The target is a hemagglutinin from Enterobacterales, possibly a single domain of it: MDPLGLSFIDIIGDAAQTTGKKYQGAEIYKITSKVKIGDATFKNGDYFYLDNLHKDHYETFSALDKSKGVFNLDGSYNERKSGKAAKRKGPGC

The starting binder is a nanobody: QVQLQESGGGLVQPGGSLRLSCAASGFTSSLKMVGWFRQAPGKEREFVAASFRKSGRTNYADSVKGRFTISTDNAKNTVYLQMNSLNSGDTAVYYCAALTVLDYYYRRPETYDYWGQGTQVTVSS

Co-folded model of the target and the binder:
Amino acid sequence: MDPLGLSFIDIIGDAAQTTGKKYQGAEIYKITSKVKIGDATFKNGDYFYLDNLHKDHYETFSALDKSKGVFNLDGSYNERKSGKAAKRKGPGC
Amino acid sequence: QVQLQESGGGLVQPGGSLRLSCAASGFTSSLKMVGWFRQAPGKEREFVAASFRKSGRTNYADSVKGRFTISTDNAKNTVYLQMNSLNSGDTAVYYCAALTVLDYYYRRPETYDYWGQGTQVTVSS
Repeated sequence: MDPLGLSFIDIIGDAAQTTGKKYQGAEIYKITSKVKIGDATFKNGDYFYLDNLHKDHYETFSALDKSKGVFNLDGSYNERKSGKAAKRKGPGC
Repeated sequence: QVQLQESGGGLVQPGGSLRLSCAASGFTSSLKMVGWFRQAPGKEREFVAASFRKSGRTNYADSVKGRFTISTDNAKNTVYLQMNSLNSGDTAVYYCAALTVLDYYYRRPETYDYWGQGTQVTVSS
């Protein structure tokens, strides 16, 4: 059972809009209003996409292309993938 | 500052219906979400339903899904909770609440910035 009755896209999608741009086939979404997920706060200019390889997590980034973490489809923070993502810059949106 | 005022509570027989209203006033353009919570005697305040103001999407606690409907009248800055097929487990004080920053944990009462005073719903057997 979803512990909060909500998926990642259910709440963050209300704070975001499509950019019309893609990264490796994945639609890039841009955050347009502030939203909190756990300890993470997303704000105008942050962006995210669904991983195209396995489609089982979201990659999130600041407007300066710094990773803001990896989130599972259910909205939970993925510690392992986030640790790896912190070493990379985003695709530059 | 936002003020919330609930109304519409009362006594109802099992199987009956009530419609609660939550009128918002003040700086209402800042609101991102309005929710309903309830608290029965001796219990913690629990989530009932919430509405996202931008998308109009709704979310319900499992215990009320299919029986309760949240809706909005933006012209009146009012959110409604239509409660059908009421049973004794629905007896509680119902609270309207609002938040200004979307929060993944919007089903938790501590994430809400503004609260109404509550309205009593009693389902008599």

The site on the target takes in a loop bearing Leu4, Gly5 and Leu6, helical Asp10 and Ile11, nearby Asp14, and a strand from Val35 to Ile37. The nanobody's CDR3 loop runs along that strand, where its Leu102 and Tyr104 hydrogen-bond backbone to backbone with target Lys36. Its CDR2 loop faces the target's Asp10, Ile11 and Asp14. Numbering is sequential along each chain, with no antibody scheme. Every structure and binding change here is a computer's prediction, not an observation.

The first mutant alters CDR3, with aspartate in place of Leu102, leucine in place of Tyr105 and phenylalanine in place of Tyr106. Predicted binding is reduced, and no reliable pose emerges. Leu102 lies against the target's Ile11, Asp14, Ala15 and Val35, so an acid there may be both poorly solvated and repelled.

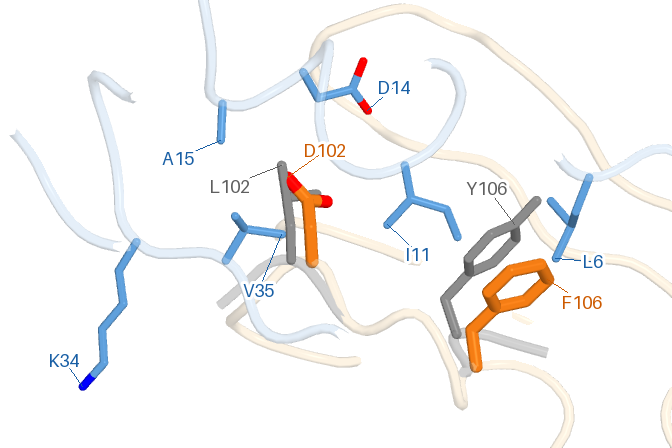
Aspartate at 102 and phenylalanine at 106 near target Leu6, Ile11 and Asp14, with old side chains gray, new ones orange and target residues blue. Only one of the repeated predictions is pictured each time, with dashes for its possible hydrogen bonds; some don't hold up in repeat predictions, and the text doesn't count them.

Next come isoleucine in place of Arg57 in CDR2 and proline in place of Tyr105. The modelled interface deteriorates, and the binder's position becomes uncertain. Isoleucine cannot reproduce the arginine's salt bridge to target Asp14 or its hydrogen bond to the backbone of target Asp10, though the proline may contribute too.

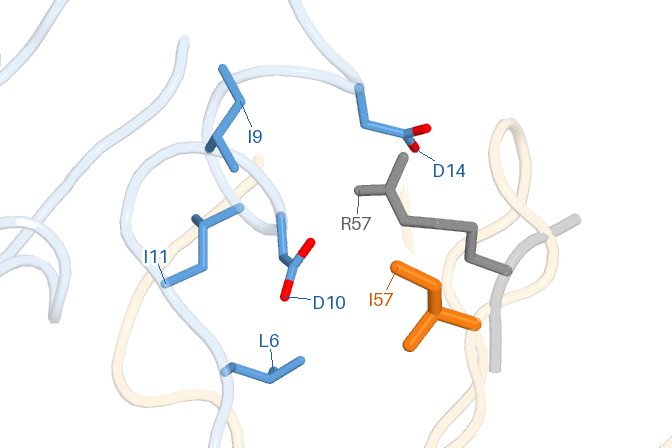
Isoleucine at 57, with target Asp10, Ile11 and Asp14.

Another mutant has isoleucine in place of Phe52, asparagine in place of Tyr104 and serine in place of Arg107. Predicted binding is greatly improved, making this the best design so far. Ile52 keeps target Ile11 and trades Asp14 for Leu6, a natural partner for a hydrophobic side chain. Asn104 gives up the tyrosine's reach to target Leu4 and Asp74, but still meets Ile11, Ile37 and the Lys36 backbone, and adds a hydrogen bond to the Gly38 backbone. Ser107 lets go of target Leu4.

The neighbours shift as well. Binder Arg57 now forms its salt bridge with target Asp10, and binder Tyr106 hydrogen-bonds to the backbone of target Leu6. Smaller side chains may let the loops seat better, but no single edit can take the credit.

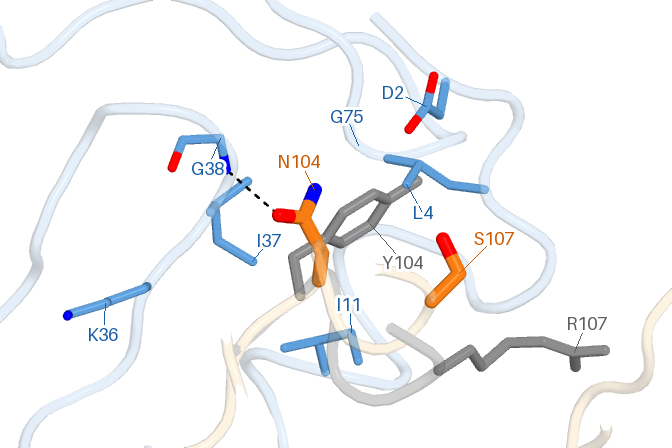
Asparagine at 104 and serine at 107, with target Leu4, Ile11, Lys36, Ile37 and Gly38.

On this new base, tryptophan in place of Ile52, aspartate in place of Ser107 and proline in place of Arg108 are predicted to be very harmful. The model cannot place the binder with confidence. Tryptophan may crowd the target's Leu6 and Ile11, while the CDR3 edits remove a salt bridge to target Asp2 and put an acid near it.

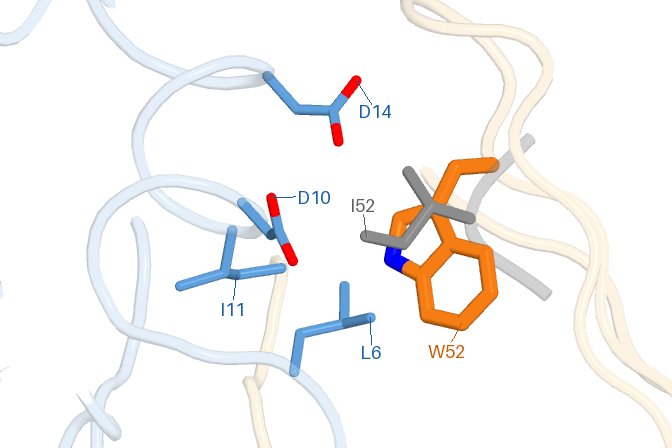
Tryptophan at 52, with target Leu6, Asp10, Ile11 and Asp14.

With proline in place of Leu102, glycine in place of Tyr106 and aspartate in place of Arg108, the modelled interface deteriorates sharply. No dependable pose remains. Glycine removes the ring covering the target's Leu6 and Ile11, and aspartate reverses the charge facing its Asp2. Either could mask whatever the proline does.

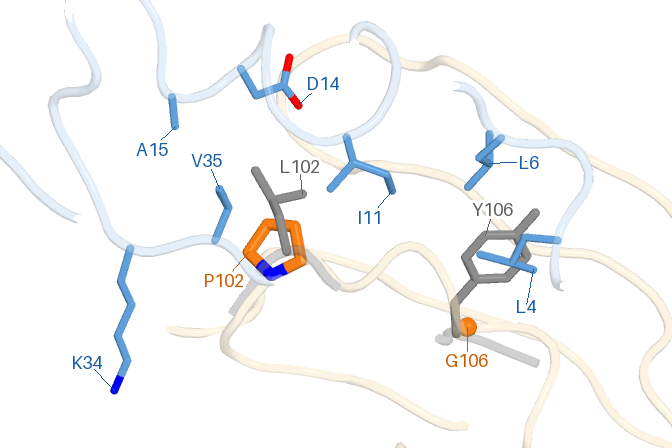
Proline at 102 and glycine at 106, with target Leu6, Ile11, Asp14 and Val35.

The next mutant carries tyrosine in place of Ser55, leucine in place of Tyr105 and histidine in place of Tyr106. Predicted binding is much reduced, with no settled arrangement to inspect. Binder residue 55 sits by target Asp14, where a ring may not fit, and histidine is probably a poorer partner than tyrosine for the target's nonpolar Leu6 and Ile11.

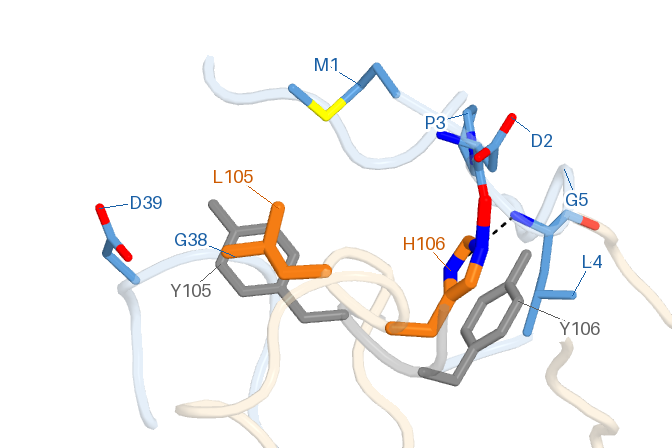
Histidine at 106 and leucine at 105, with target Leu4, Gly5, Gly38 and Asp39.

Histidine in place of Asn59, in CDR2, together with serine in place of Tyr105, is predicted to be very harmful. Position 59 moves its contact from target Gly5 to Leu6, serine loses the tyrosine's contact with target Gly38, and binder Val101 leaves target Val35. These modest changes do not readily explain so large a drop.

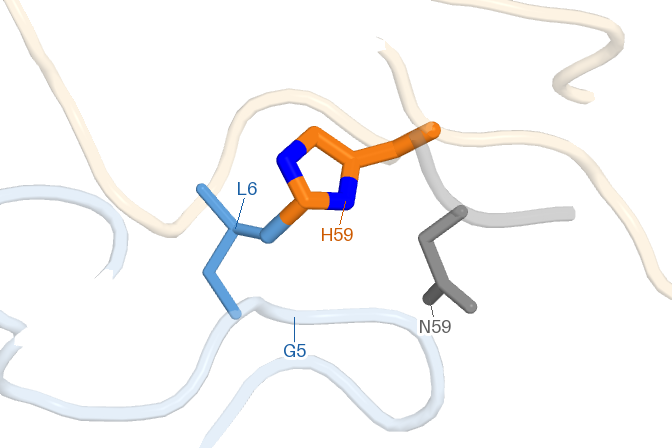
Histidine at 59, with target Gly5 and Leu6.

Now alanine goes in place of Arg57, arginine in place of Leu102 and leucine in place of Asn104. Predicted binding is reduced. Arg102 gains a salt bridge to target Asp14 and a hydrogen bond to the backbone of target Ile12, and binder Lys54 also pairs with Asp14. But Ala57 forfeits the bridge to target Asp10, and Leu104 loses the bond to target Gly38. The new charge pairs apparently do not make up for what is lost.

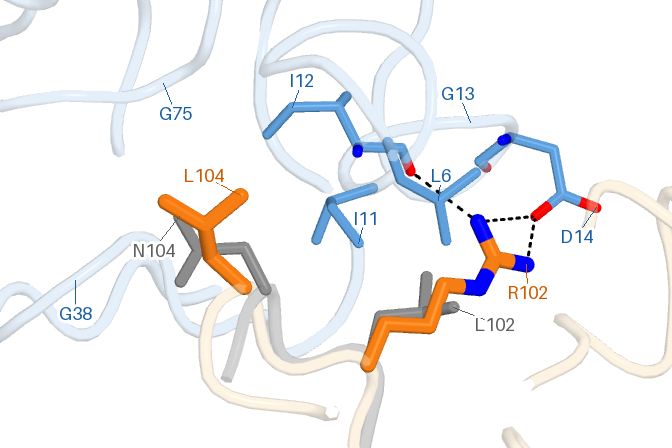
Leucine at 104 and arginine at 102, with target Ile11, Ile12, Asp14 and Gly38.

Phenylalanine in place of Ile52, serine in place of Asp103 and leucine in place of Asn104 make the modelled interface deteriorate badly. The pose is unresolved. Asp103 rests against target Lys36, where its negative charge probably helps, and leucine has no polar group to offer the target's backbone.

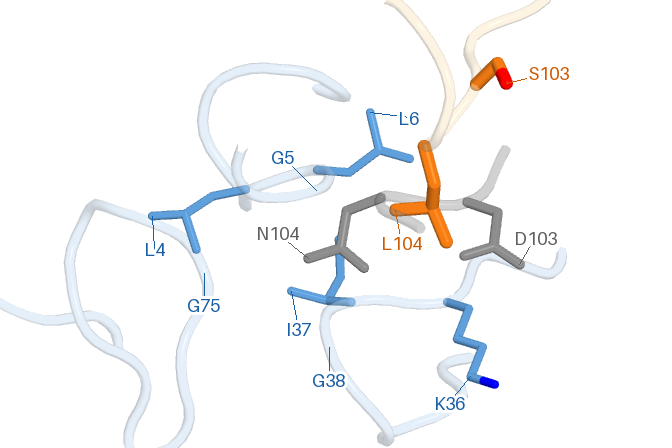
Leucine at 104 and serine at 103, with target Lys36, Ile37 and Gly38.

A mutant with valine in place of Asn104 and histidine in place of Tyr105 has far lower predicted binding. It yields no trustworthy pose. Both positions lie by target Gly38, and valine lacks the amide that suits exposed backbone there, although the histidine's share is unknown.

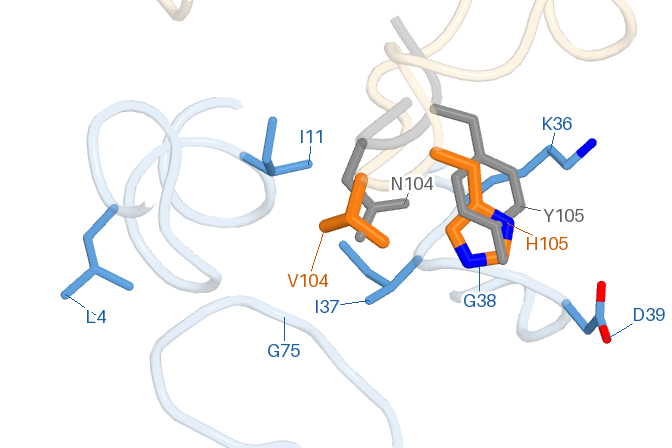
Valine at 104 and histidine at 105, with target Lys36, Ile37, Gly38 and Asp39.

Aspartate in place of Thr58, glutamine in place of Leu102 and aspartate in place of Asn104 are together predicted to do great harm. The model finds no convincing fit. Thr58 only grazes the target, and glutamine brings a polar group toward target Val35. Aspartate at 104 has asparagine's shape, but its side chain cannot donate a hydrogen bond, and its charge would sit beside the target's Ile11 and Ile37.

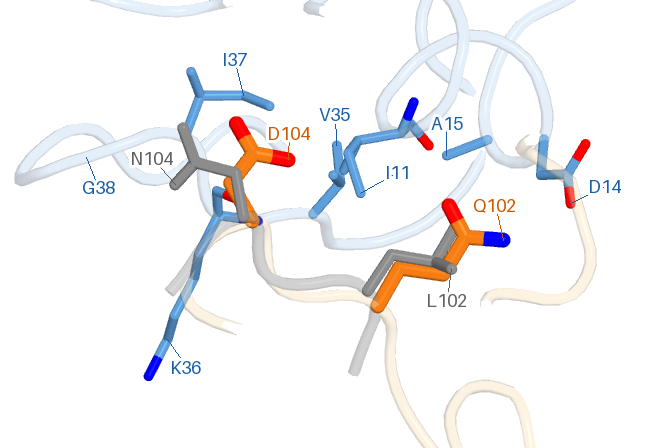
Aspartate at 104 and glutamine at 102, laid onto the earlier design's pose, with target Ile11, Val35, Lys36 and Ile37.

The modelled interface deteriorates severely with proline in place of Asn104, isoleucine in place of Tyr105 and phenylalanine in place of Tyr106. The binder's placement is again unclear. Proline has no backbone NH, which could break the pairing of position 104 with target Lys36. Phenylalanine lacks the hydroxyl that probably links Tyr106 to the backbone of target Leu6.

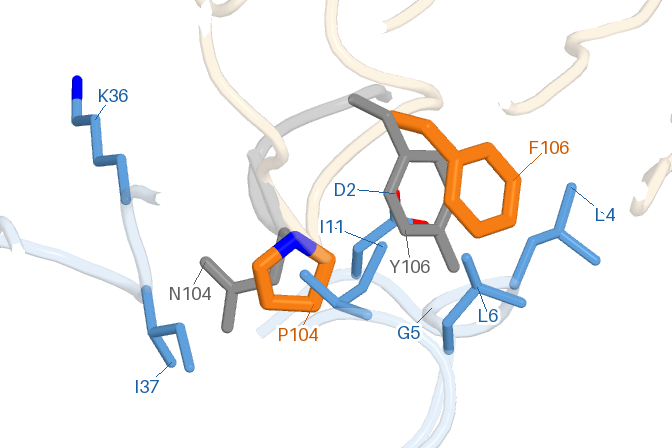
Proline at 104 and phenylalanine at 106, with target Leu6, Ile11, Lys36 and Ile37.

With aspartate in place of both Tyr105 and Arg108, predicted binding is heavily reduced. Asp105 only brushes target Gly38, the salt bridge to target Asp2 disappears, and binder Val101 slips off target Val35. The added acids may be repelled by the target's own Asp2 and Asp39.

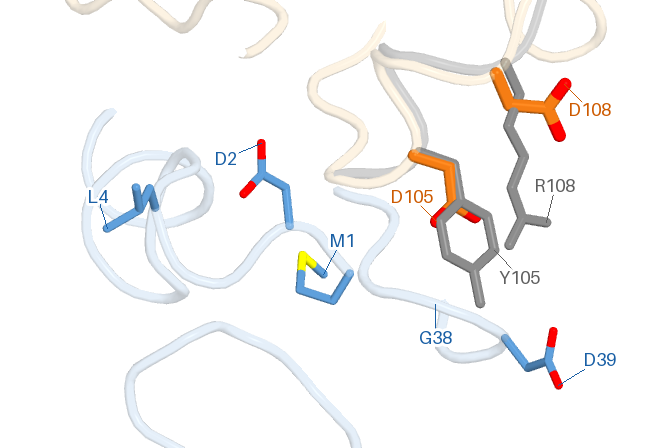
Aspartates at 105 and 108, with target Asp2, Gly38 and Asp39.

Phenylalanine in place of Met33, in CDR1, and glutamine in place of Tyr105 leave predicted binding essentially unchanged. Phe33 presses on the target's Leu6 and Ile11, which methionine hardly reaches, and Gln105 keeps the contact with target Gly38. Binder Val101 loses target Val35, so gains and losses may cancel. The ring at 105 looks dispensable, but the best design so far stays as it is.

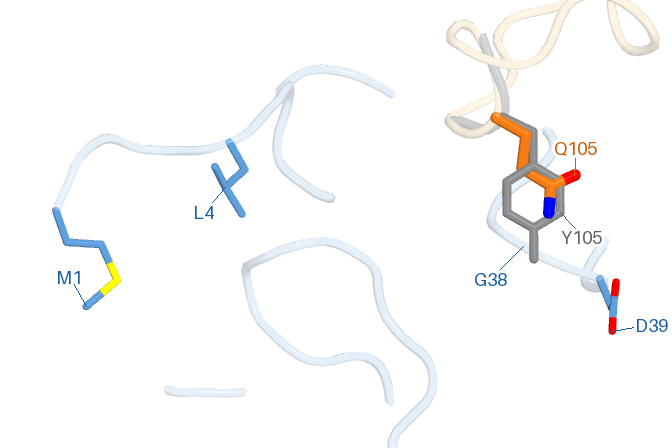
Glutamine at 105, with target Leu4, Gly38 and Asp39.

Histidine in place of Tyr106, paired with proline in place of Arg108, is predicted to be highly harmful. His106 still touches target Leu6, but loses the hydrogen bond to its backbone and the contact with target Ile11. Pro108 gives up the bridge to target Asp2. Binder Tyr105 now leans on Asp2, apparently without compensating.

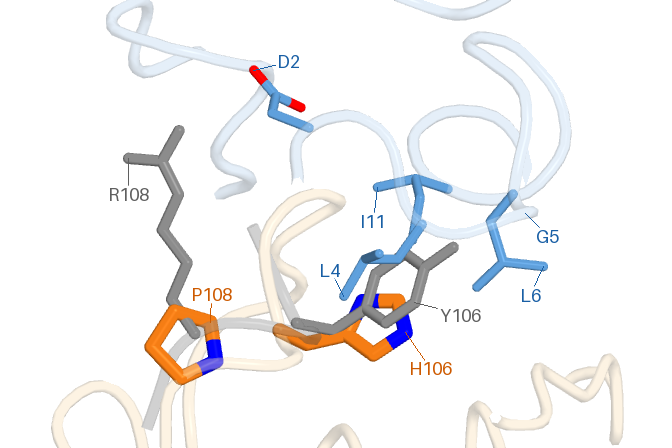
Histidine at 106 and proline at 108, with target Asp2, Leu6 and Ile11.

When histidine goes in place of Arg57 and tyrosine returns in place of Asn104, predicted binding falls steeply. There is no credible pose. Histidine is shorter and mostly neutral, so it is unlikely to keep the salt bridge to target Asp10. Tyrosine fits at 104 in the starting design, but may suit the rearranged interface less well.

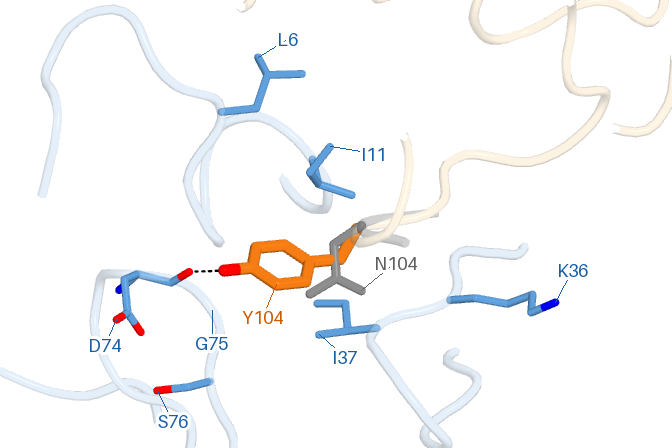
Tyrosine at 104, with target Ile11, Lys36, Ile37 and Gly75.

With proline in place of Leu102 and glycine in place of Tyr105, the modelled interface improves, and this mutant becomes the best design so far. Pro102 drops the contact with target Asp14 but keeps Val35 and the backbone bond to Lys36, necessarily through its own carbonyl. Gly105 has no lasting target contact, while binder Met33 settles onto target Ile11 and binder Ile52 reaches target Asp10. Proline may brace the loop while glycine lets it turn, though their effects cannot be separated. The earlier setback with Pro102 therefore probably owes more to the edits that accompanied it.

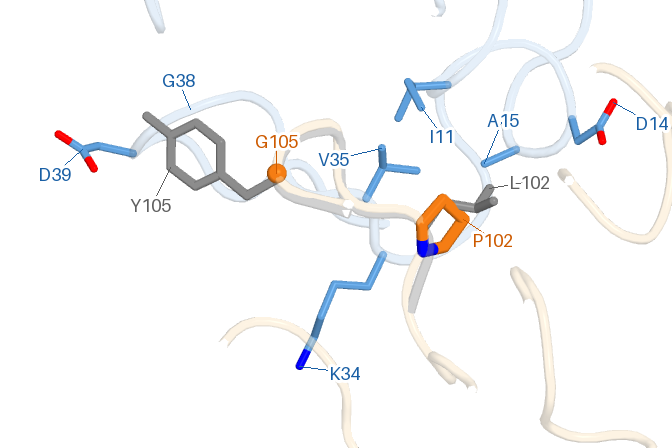
Proline at 102 and glycine at 105, with target Asp14, Val35 and Gly38.

That mutant is the best overall, carrying Ile52, Pro102, Asn104, Gly105 and Ser107. Its interface is modelled with confidence, and its predicted binding is far better than at the start: QVQLQESGGGLVQPGGSLRLSCAASGFTSSLKMVGWFRQAPGKEREFVAASIRKSGRTNYADSVKGRFTISTDNAKNTVYLQMNSLNSGDTAVYYCAALTVPDNGYSRPETYDYWGQGTQVTVSS

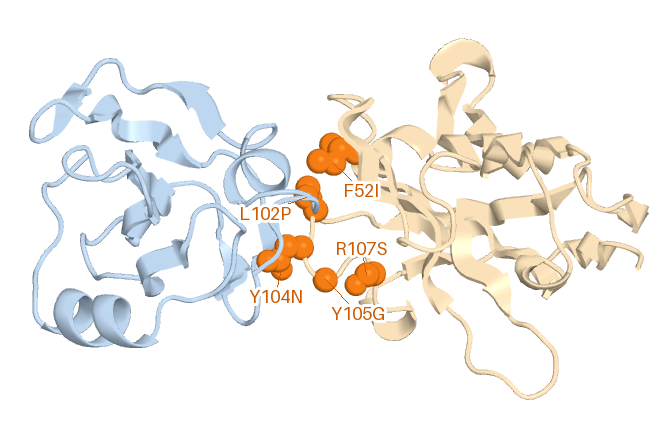
The whole final complex, with the target pale blue, the binder pale orange and side chains that differ from the start as orange spheres.

The predictions favor a binder that pairs with the target's strand and covers its Leu6 and Ile11. Along the strand, binder positions 102 and 104 hold the backbone of target Lys36, with Val101 and Asp103 packed alongside. Compact, nonpolar proline suits 102, next to target Val35. Asparagine suits 104, where it lies against the target's Ile11 and Ile37 and reaches the backbone of Gly38 and Gly75.

Over the target's hydrophobic patch, the model prefers isoleucine at binder position 52 and tyrosine at 106, which offers both a ring and a hydroxyl, supported by a nonpolar residue at 33. At the rim, it favors arginine at 57 opposite target Asp10. Positions 105 and 107 can be small.

Edits to avoid include acids near the target's aspartates, a ring at 52, and replacing Arg57, Asn104 or Tyr106. Mutants lacking Arg108 also fare poorly, although that residue is not among the final design's contacts. Since every mutant combines edits, these preferences are inferences from the computed pattern.